Designing a minibinder against a C-methyltransferase domain-containing protein

The target is a C-methyltransferase domain-containing protein from Candidatus Melainabacteria.

Target sequence: MYKTKEEILDYLRKTGFQKRLDKLIKKYKGQKVIIYGGGGIFFETILENYDLSGFNIIGLSDIRFKDNEEYKGFKTFAPASIKAQNPDVVLIATLESAIIEDYFEDELFPEHGKFKYEPFVQTSFIELIKALF

Starting binder sequence: PTRGEVERQLEEVDELVRTAPIARKIRRESLGVVGMLEAMLAANPNSPAIDERVFTVIQRLRAEVREHDRPYRAFKQ

Every structure and binding effect described here is predicted by computation, not measured.

What happens when the binder takes R24D, V57Y, E67Y and K76R? R24, on helix 2, forms salt bridges with the target's D102 and D106. On helix 3, V57 touches the target's I129 and L132, while E67 and K76 only graze the surface.

Result: This step is predicted to weaken binding greatly, and no reliable pose emerges. Aspartate may be repelled by the acidic pair, and tyrosine may crowd position 57.

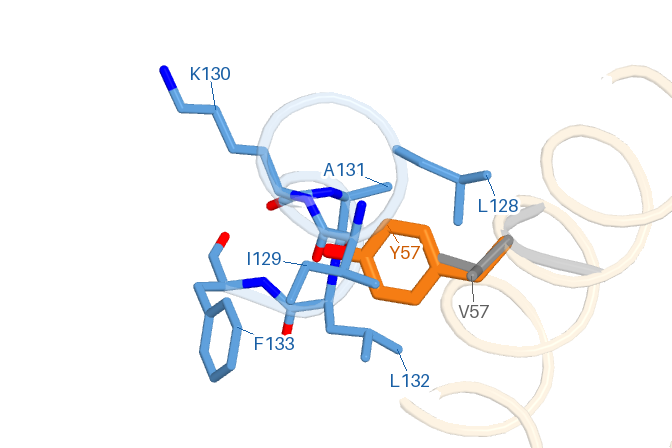
V57Y is overlaid on the earlier pose near target residues L128 to F133, with the old side chain gray, the new one orange and the target's residues blue. Here and below, any dashes link polar atoms that lie close in one sampled model; some don't hold up in repeat predictions, and the text doesn't count them.

How do E15R, E64Y and P71A fare? E64, on helix 3, lies against the target's F125 and L128; E15 and P71 have no lasting contact.

Result: They are expected to hurt. A71 reaches the target's E96, but Y64 keeps only L128, and the binder's L61 also loses F125. Poorer coverage of that ring may be responsible.

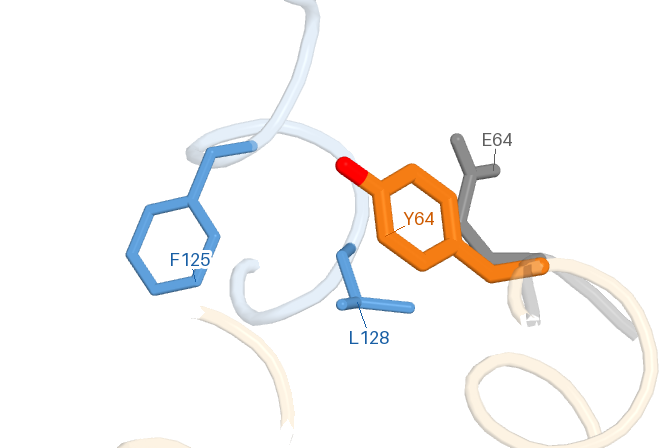
E64Y is shown with the target's F125 and L128.

What about R53L, E64Y and H68Q, all on helix 3? R53 hydrogen-bonds to the target's L132 backbone, E64 touches its F125 and L128, and H68 hydrogen-bonds to its E96.

Result: Predicted binding weakens sharply, and the pose shifts. Both hydrogen bonds disappear and Y64 again misses F125. Leucine's side chain cannot donate a hydrogen bond, which may contribute.

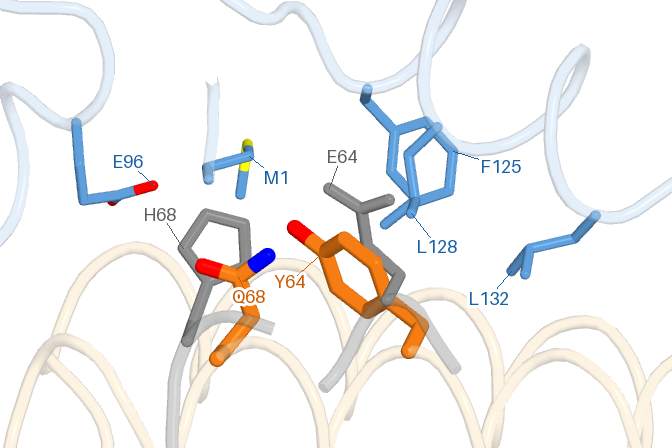
E64Y and H68Q appear with the target's M1, E96, F125, L128 and L132.

What follows from S30A, L37I, P71A and K76R? On helix 2, S30 brushes the target's F125 and L37 touches its L132. P71 has no steady partner, and K76 grazes the target's Y103 and E107.

Result: The combination is predicted to strengthen binding and becomes the working design. A30 meets F125, I37 keeps L132, A71 touches the target's E96, and R76 forms a salt bridge with E107. Alanine plausibly suits an aromatic neighbor better than polar serine, though no substitution is tested alone.

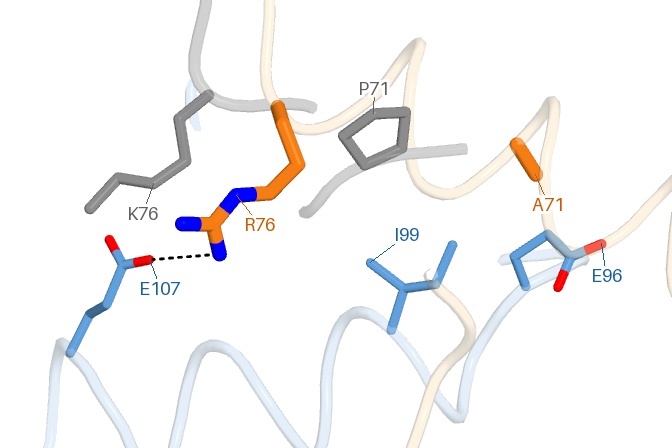
K76R and P71A are shown near the target's E96, I99 and E107, with the old binder overlaid on the new pose.

How does the working design respond to K25Y, E29N, M40N and H68R? On helix 2, K25 touches the target's A98 and pairs with its E101, E29 touches F125, and M40 covers L132 and F133. The binder's H68 bonds to E96.

Result: The step is expected to hurt, so it is dropped. Y25 trades E101 for the target's Q122 and T123, N29 keeps F125, and R68 forms a salt bridge with E96. N40 bonds to the L132 backbone but gives up nonpolar packing, a possible cost.

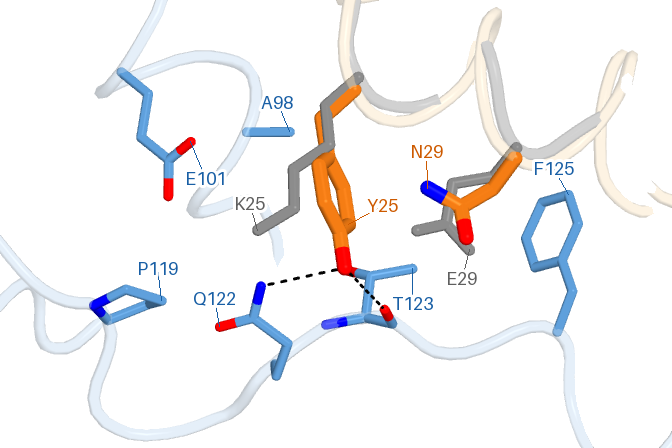
K25Y and E29N appear among the target's A98, E101, Q122, T123 and F125.

What do R24M, I26H, E67F and A71N do? R24 pairs with the target's D102 and D106, I26 touches its A98 and F125, E67 its M1, and A71 its E96.

Result: A large loss of binding is predicted, with no dependable pose. Methionine cannot form salt bridges, and histidine brings polarity to a nonpolar contact; either could matter.

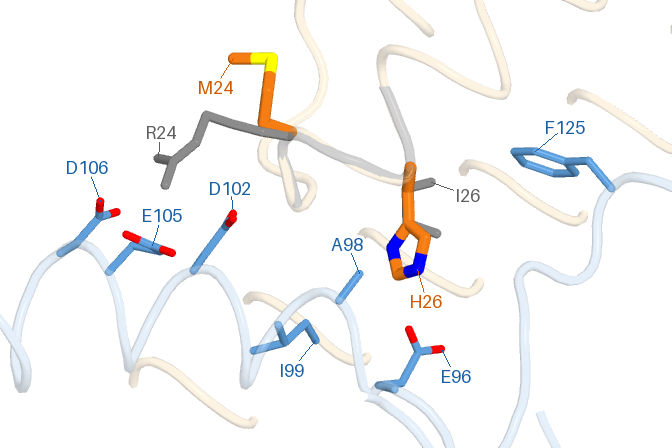
I26H and R24M are overlaid on the earlier pose near the target's A98, D102, D106 and F125.

What is the effect of K25S, L61K, E64D and A71H? K25 contacts the target's A98 and E101, L61 and E64 share its F125 and L128, and A71 touches its E96.

Result: These are expected to hurt badly, and the binder docks differently. S25 meets the target's E101 and Y117, K61 its A131, and H71 its K14, while D64 has no steady partner. Charging position 61 probably disfavors the original hydrophobic fit.

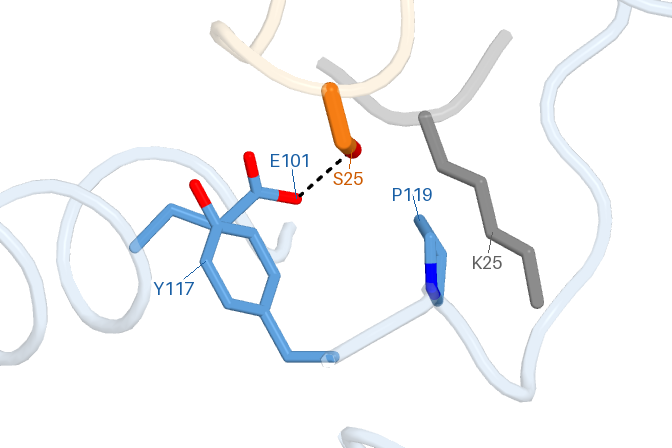
K25S is shown with the target's E101, Y117 and P119, the old binder overlaid on the new pose.

How do I26H and R60V fare together? I26 lies against the target's A98 and F125, and R60, on helix 3, against its L128.

Result: The pair is predicted to weaken binding greatly. H26 loses F125, V60 loses L128, and the binder's I37 and R53 let go of the target's L132. Valine may be too short to replace arginine's long carbon chain.

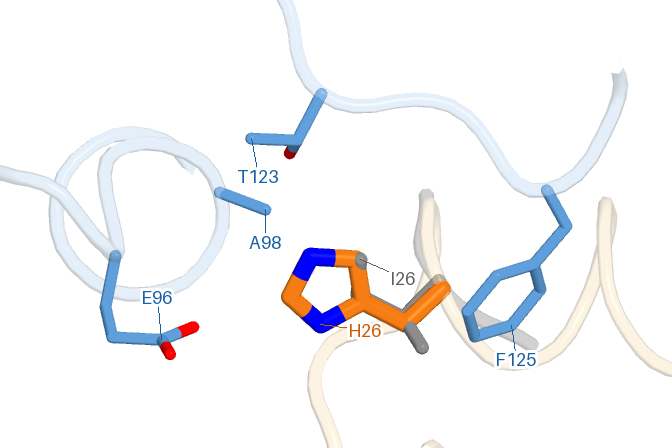
I26H appears with the target's E96, A98, T123 and F125.

What comes of K25Y, E64K and D69E? K25 touches the target's A98 and pairs with its E101, E64 rests on its F125 and L128, and D69 has no lasting contact.

Result: This set is expected to help and becomes the working design. Y25 contacts A98, Q122 and T123 and hydrogen-bonds to the T123 backbone. K64 keeps F125 and bonds to the target's S124 backbone, while E69 stays uninvolved. Gripping this loop from both helices may explain the gain, though K25Y also appeared in a losing step.

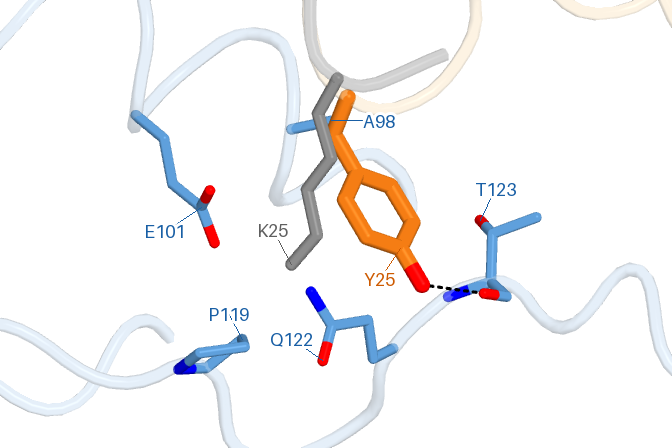
K25Y is shown among the target's A98, E101, P119, Q122 and T123.

What do I37M and R76K change? I37 touches the target's L132, and R76 no longer has a steady partner in the working design.

Result: Predicted binding is about the same, and neither is kept. M37 still touches L132, suggesting that several nonpolar shapes fit. K76 pairs with the target's E107 without evident benefit.

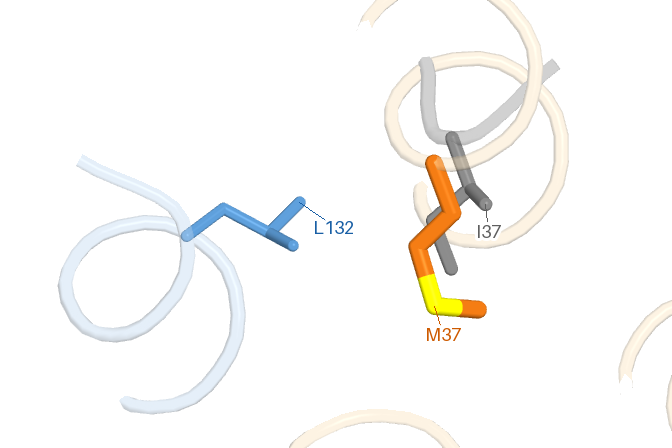
I37M appears beside the target's L132.

What happens with R24L, R53Y and F75L? R24 pairs with the target's D102 and D106, R53 bonds to its L132 backbone, and F75, on helix 3, covers its I99, I100 and Y103.

Result: The step is expected to hurt severely, and the pose shifts. L24 keeps only a backbone hydrogen bond to D102, Y53 moves to the target's F133, and L75 exchanges Y103 for T94. Losing both arginine anchors is a likely cause.

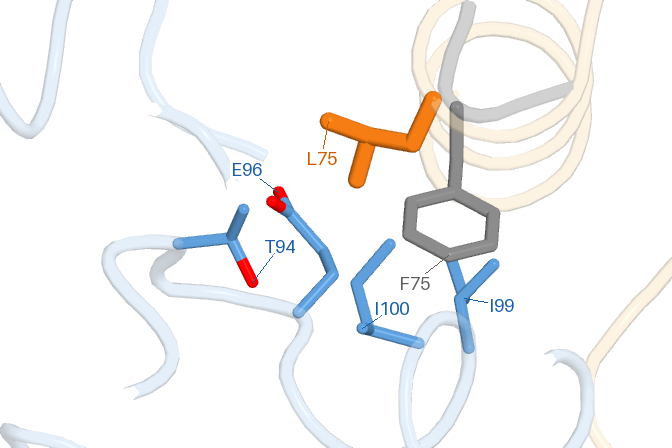
F75L is shown with the target's T94, E96, I99 and I100, the old binder overlaid on the new pose.

What about L61V and H68Y? L61 sits against the target's F125 and L128, while H68 bonds to its E96 and touches its T123.

Result: Binding is predicted to weaken greatly. V61 hardly reaches L128. Y68 spreads over the target's M1, E96, T123 and F125 without the hydrogen bond, and the binder's K64 loses its bond to S124. The larger ring apparently cannot offset these losses.

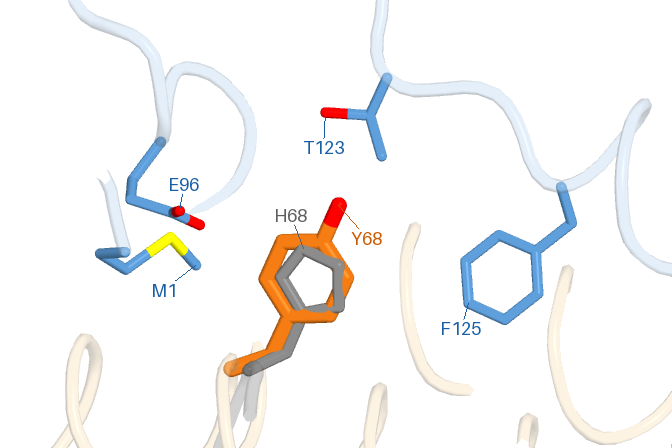
H68Y appears with the target's M1, E96, T123 and F125.

How do V33Y, R53M and R76Y fare? V33, on helix 2, touches the target's F125, R53 bonds to its L132 backbone, and R76 has no steady contact.

Result: They are expected to hurt considerably. Y33 adds the target's I126 and I129, but M53 and Y76 only skim the surface, and the binder's Y25 loses its backbone bond to T123. The lost hydrogen bonds may outweigh the added packing.

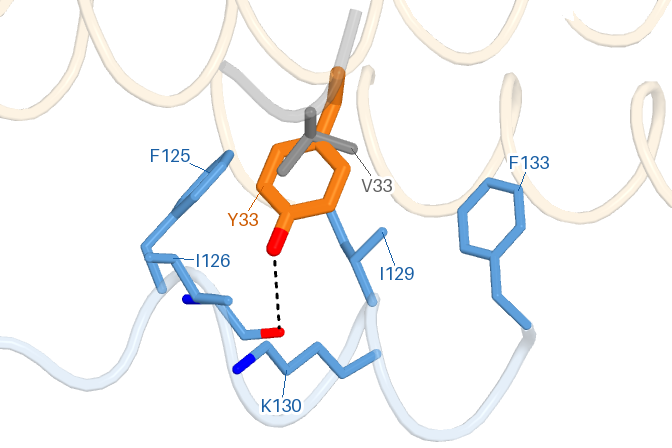
V33Y is shown among the target's F125, I126, I129, K130 and F133.

What follows from I22K, I26M and M36I? I22, in the loop before helix 2, has no steady partner. I26 touches the target's A98, T123 and F125, and M36 its I129.

Result: A steep drop in binding is predicted. K22 pairs with the target's D106 and I36 adds L132 and F133, but M26 keeps only F125, and the binder's R24 loses its salt bridge to D102. The start of helix 2 seems to be unseated.

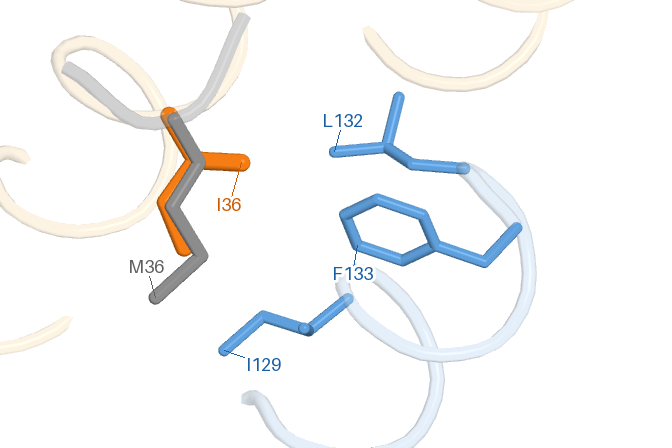
M36I appears with the target's I129, L132 and F133.

What do I22N and I26Y do? I22 makes no lasting contact, while I26 nestles against the target's A98, T123 and F125.

Result: The pair is expected to hurt greatly. N22 grazes the target's D102, Y26 loses T123, and the binder's R24 loses its backbone bond to D102. Histidine, methionine and tyrosine at 26 all accompany large losses, suggesting that isoleucine's compact, branched shape matters.

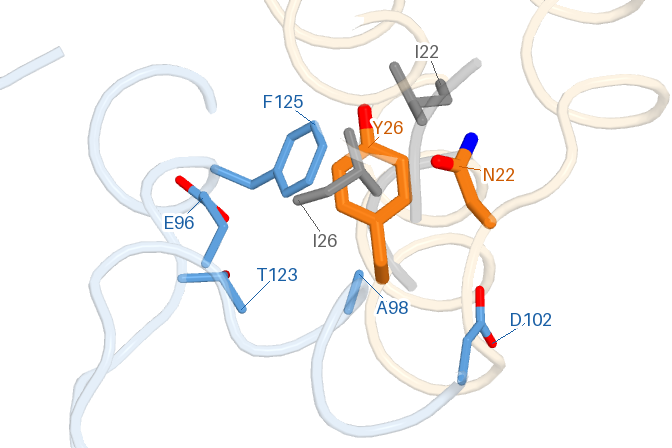
I26Y and I22N are shown near the target's E96, A98, D102, T123 and F125.

What is the effect of M36F, R53W and V57L? M36 touches the target's I129, R53 bonds to its L132 backbone, and V57 touches its A131 and L132.

Result: These are predicted to weaken binding markedly. F36 scarcely meets I129, W53 and L57 reach the target's F133, and the binder's I37 and M40 lose L132. The added bulk may disrupt the fit around that leucine.

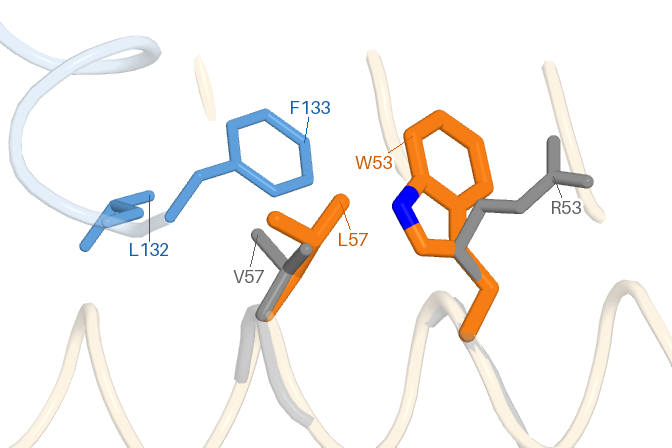
V57L and R53W appear with the target's L132 and F133, the old binder overlaid on the new pose.

What comes of R53E and H68Q? R53 hydrogen-bonds to the target's L132 backbone, and H68 bonds to its E96 and touches its T123.

Result: The step is expected to hurt badly, and the pose shifts. E53 has no steady partner, and Q68 touches the target's F125 instead. Glutamate cannot donate to a backbone carbonyl, and like every replacement tried at 53, it loses the L132 bond.

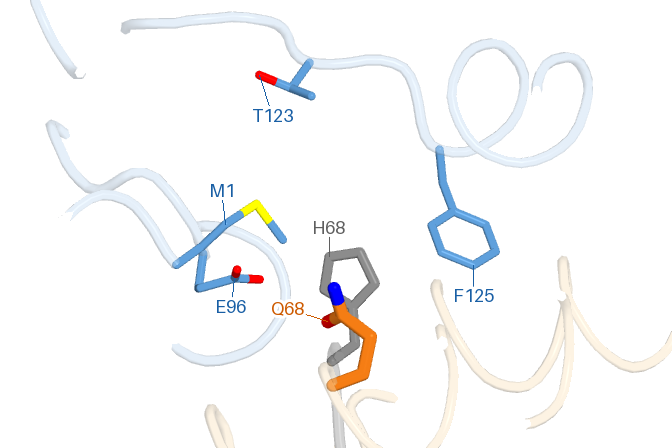
H68Q is shown with the target's M1, E96, T123 and F125.

How do M36I and M40L fare? On helix 2, M36 touches the target's I129, and M40 its L132 and F133.

Result: The pair is predicted to strengthen binding and is kept. I36 covers I129 and F133, L40 holds L132, and the binder's V57 gains the target's L128. Branched side chains, less flexible than methionine, may suit this hydrophobic patch, although M36I also appeared in a losing step.

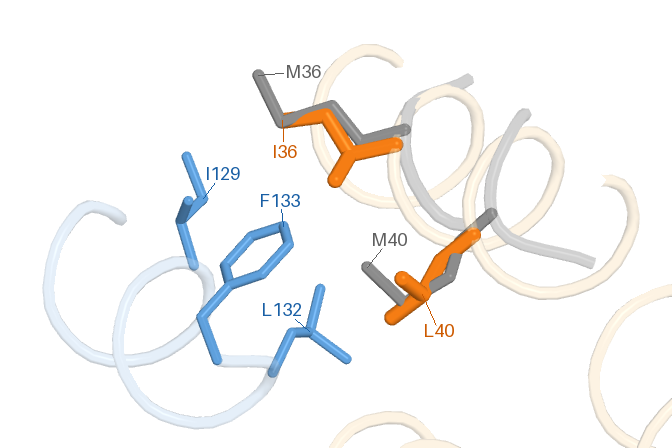
M36I and M40L appear with the target's I129, L132 and F133.

This working design is the best overall, with a confidently modelled interface and much stronger predicted binding than the start. It carries K25Y, S30A, M36I, L37I, M40L, E64K, D69E, P71A and K76R.

Final binder sequence: PTRGEVERQLEEVDELVRTAPIARYIRREALGVVGIIEALLAANPNSPAIDERVFTVIQRLRAKVREHERAYRAFRQ

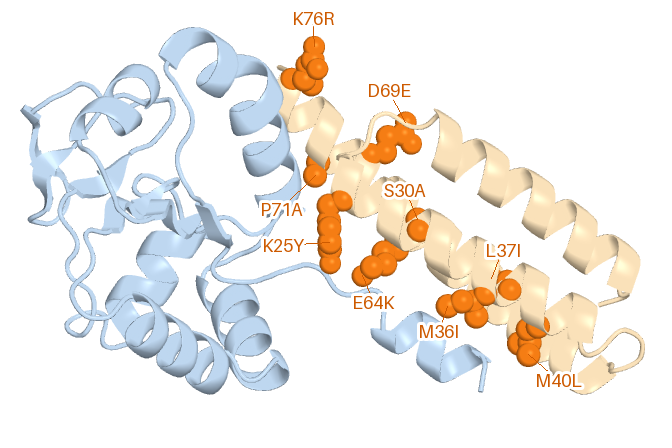
The final complex shows the target in pale blue and the binder in pale orange, with side chains that differ from the start as orange spheres.

The predictions favor a binder that covers the target's F125, L128, I129, L132 and F133 with aliphatic side chains: I26, A30, V33, I36, I37, L40, V57 and L61. The binder's Y72 and F75 add aromatic packing against the target's I99.

Around that core, they favor binder R24 against the target's acidic D102 and D106, H68 against its E96, and hydrogen bonds from Y25, K64 and R53 to the backbone of the target's T123, S124 and L132, respectively.

They disfavor replacing R24, I26, R53 or H68, shortening R60, shortening or charging L61, and placing aromatic rings at 33, 36, 57 or 64. Because every step combines substitutions, these preferences remain inferences, firmest where different replacements repeatedly accompany a predicted loss.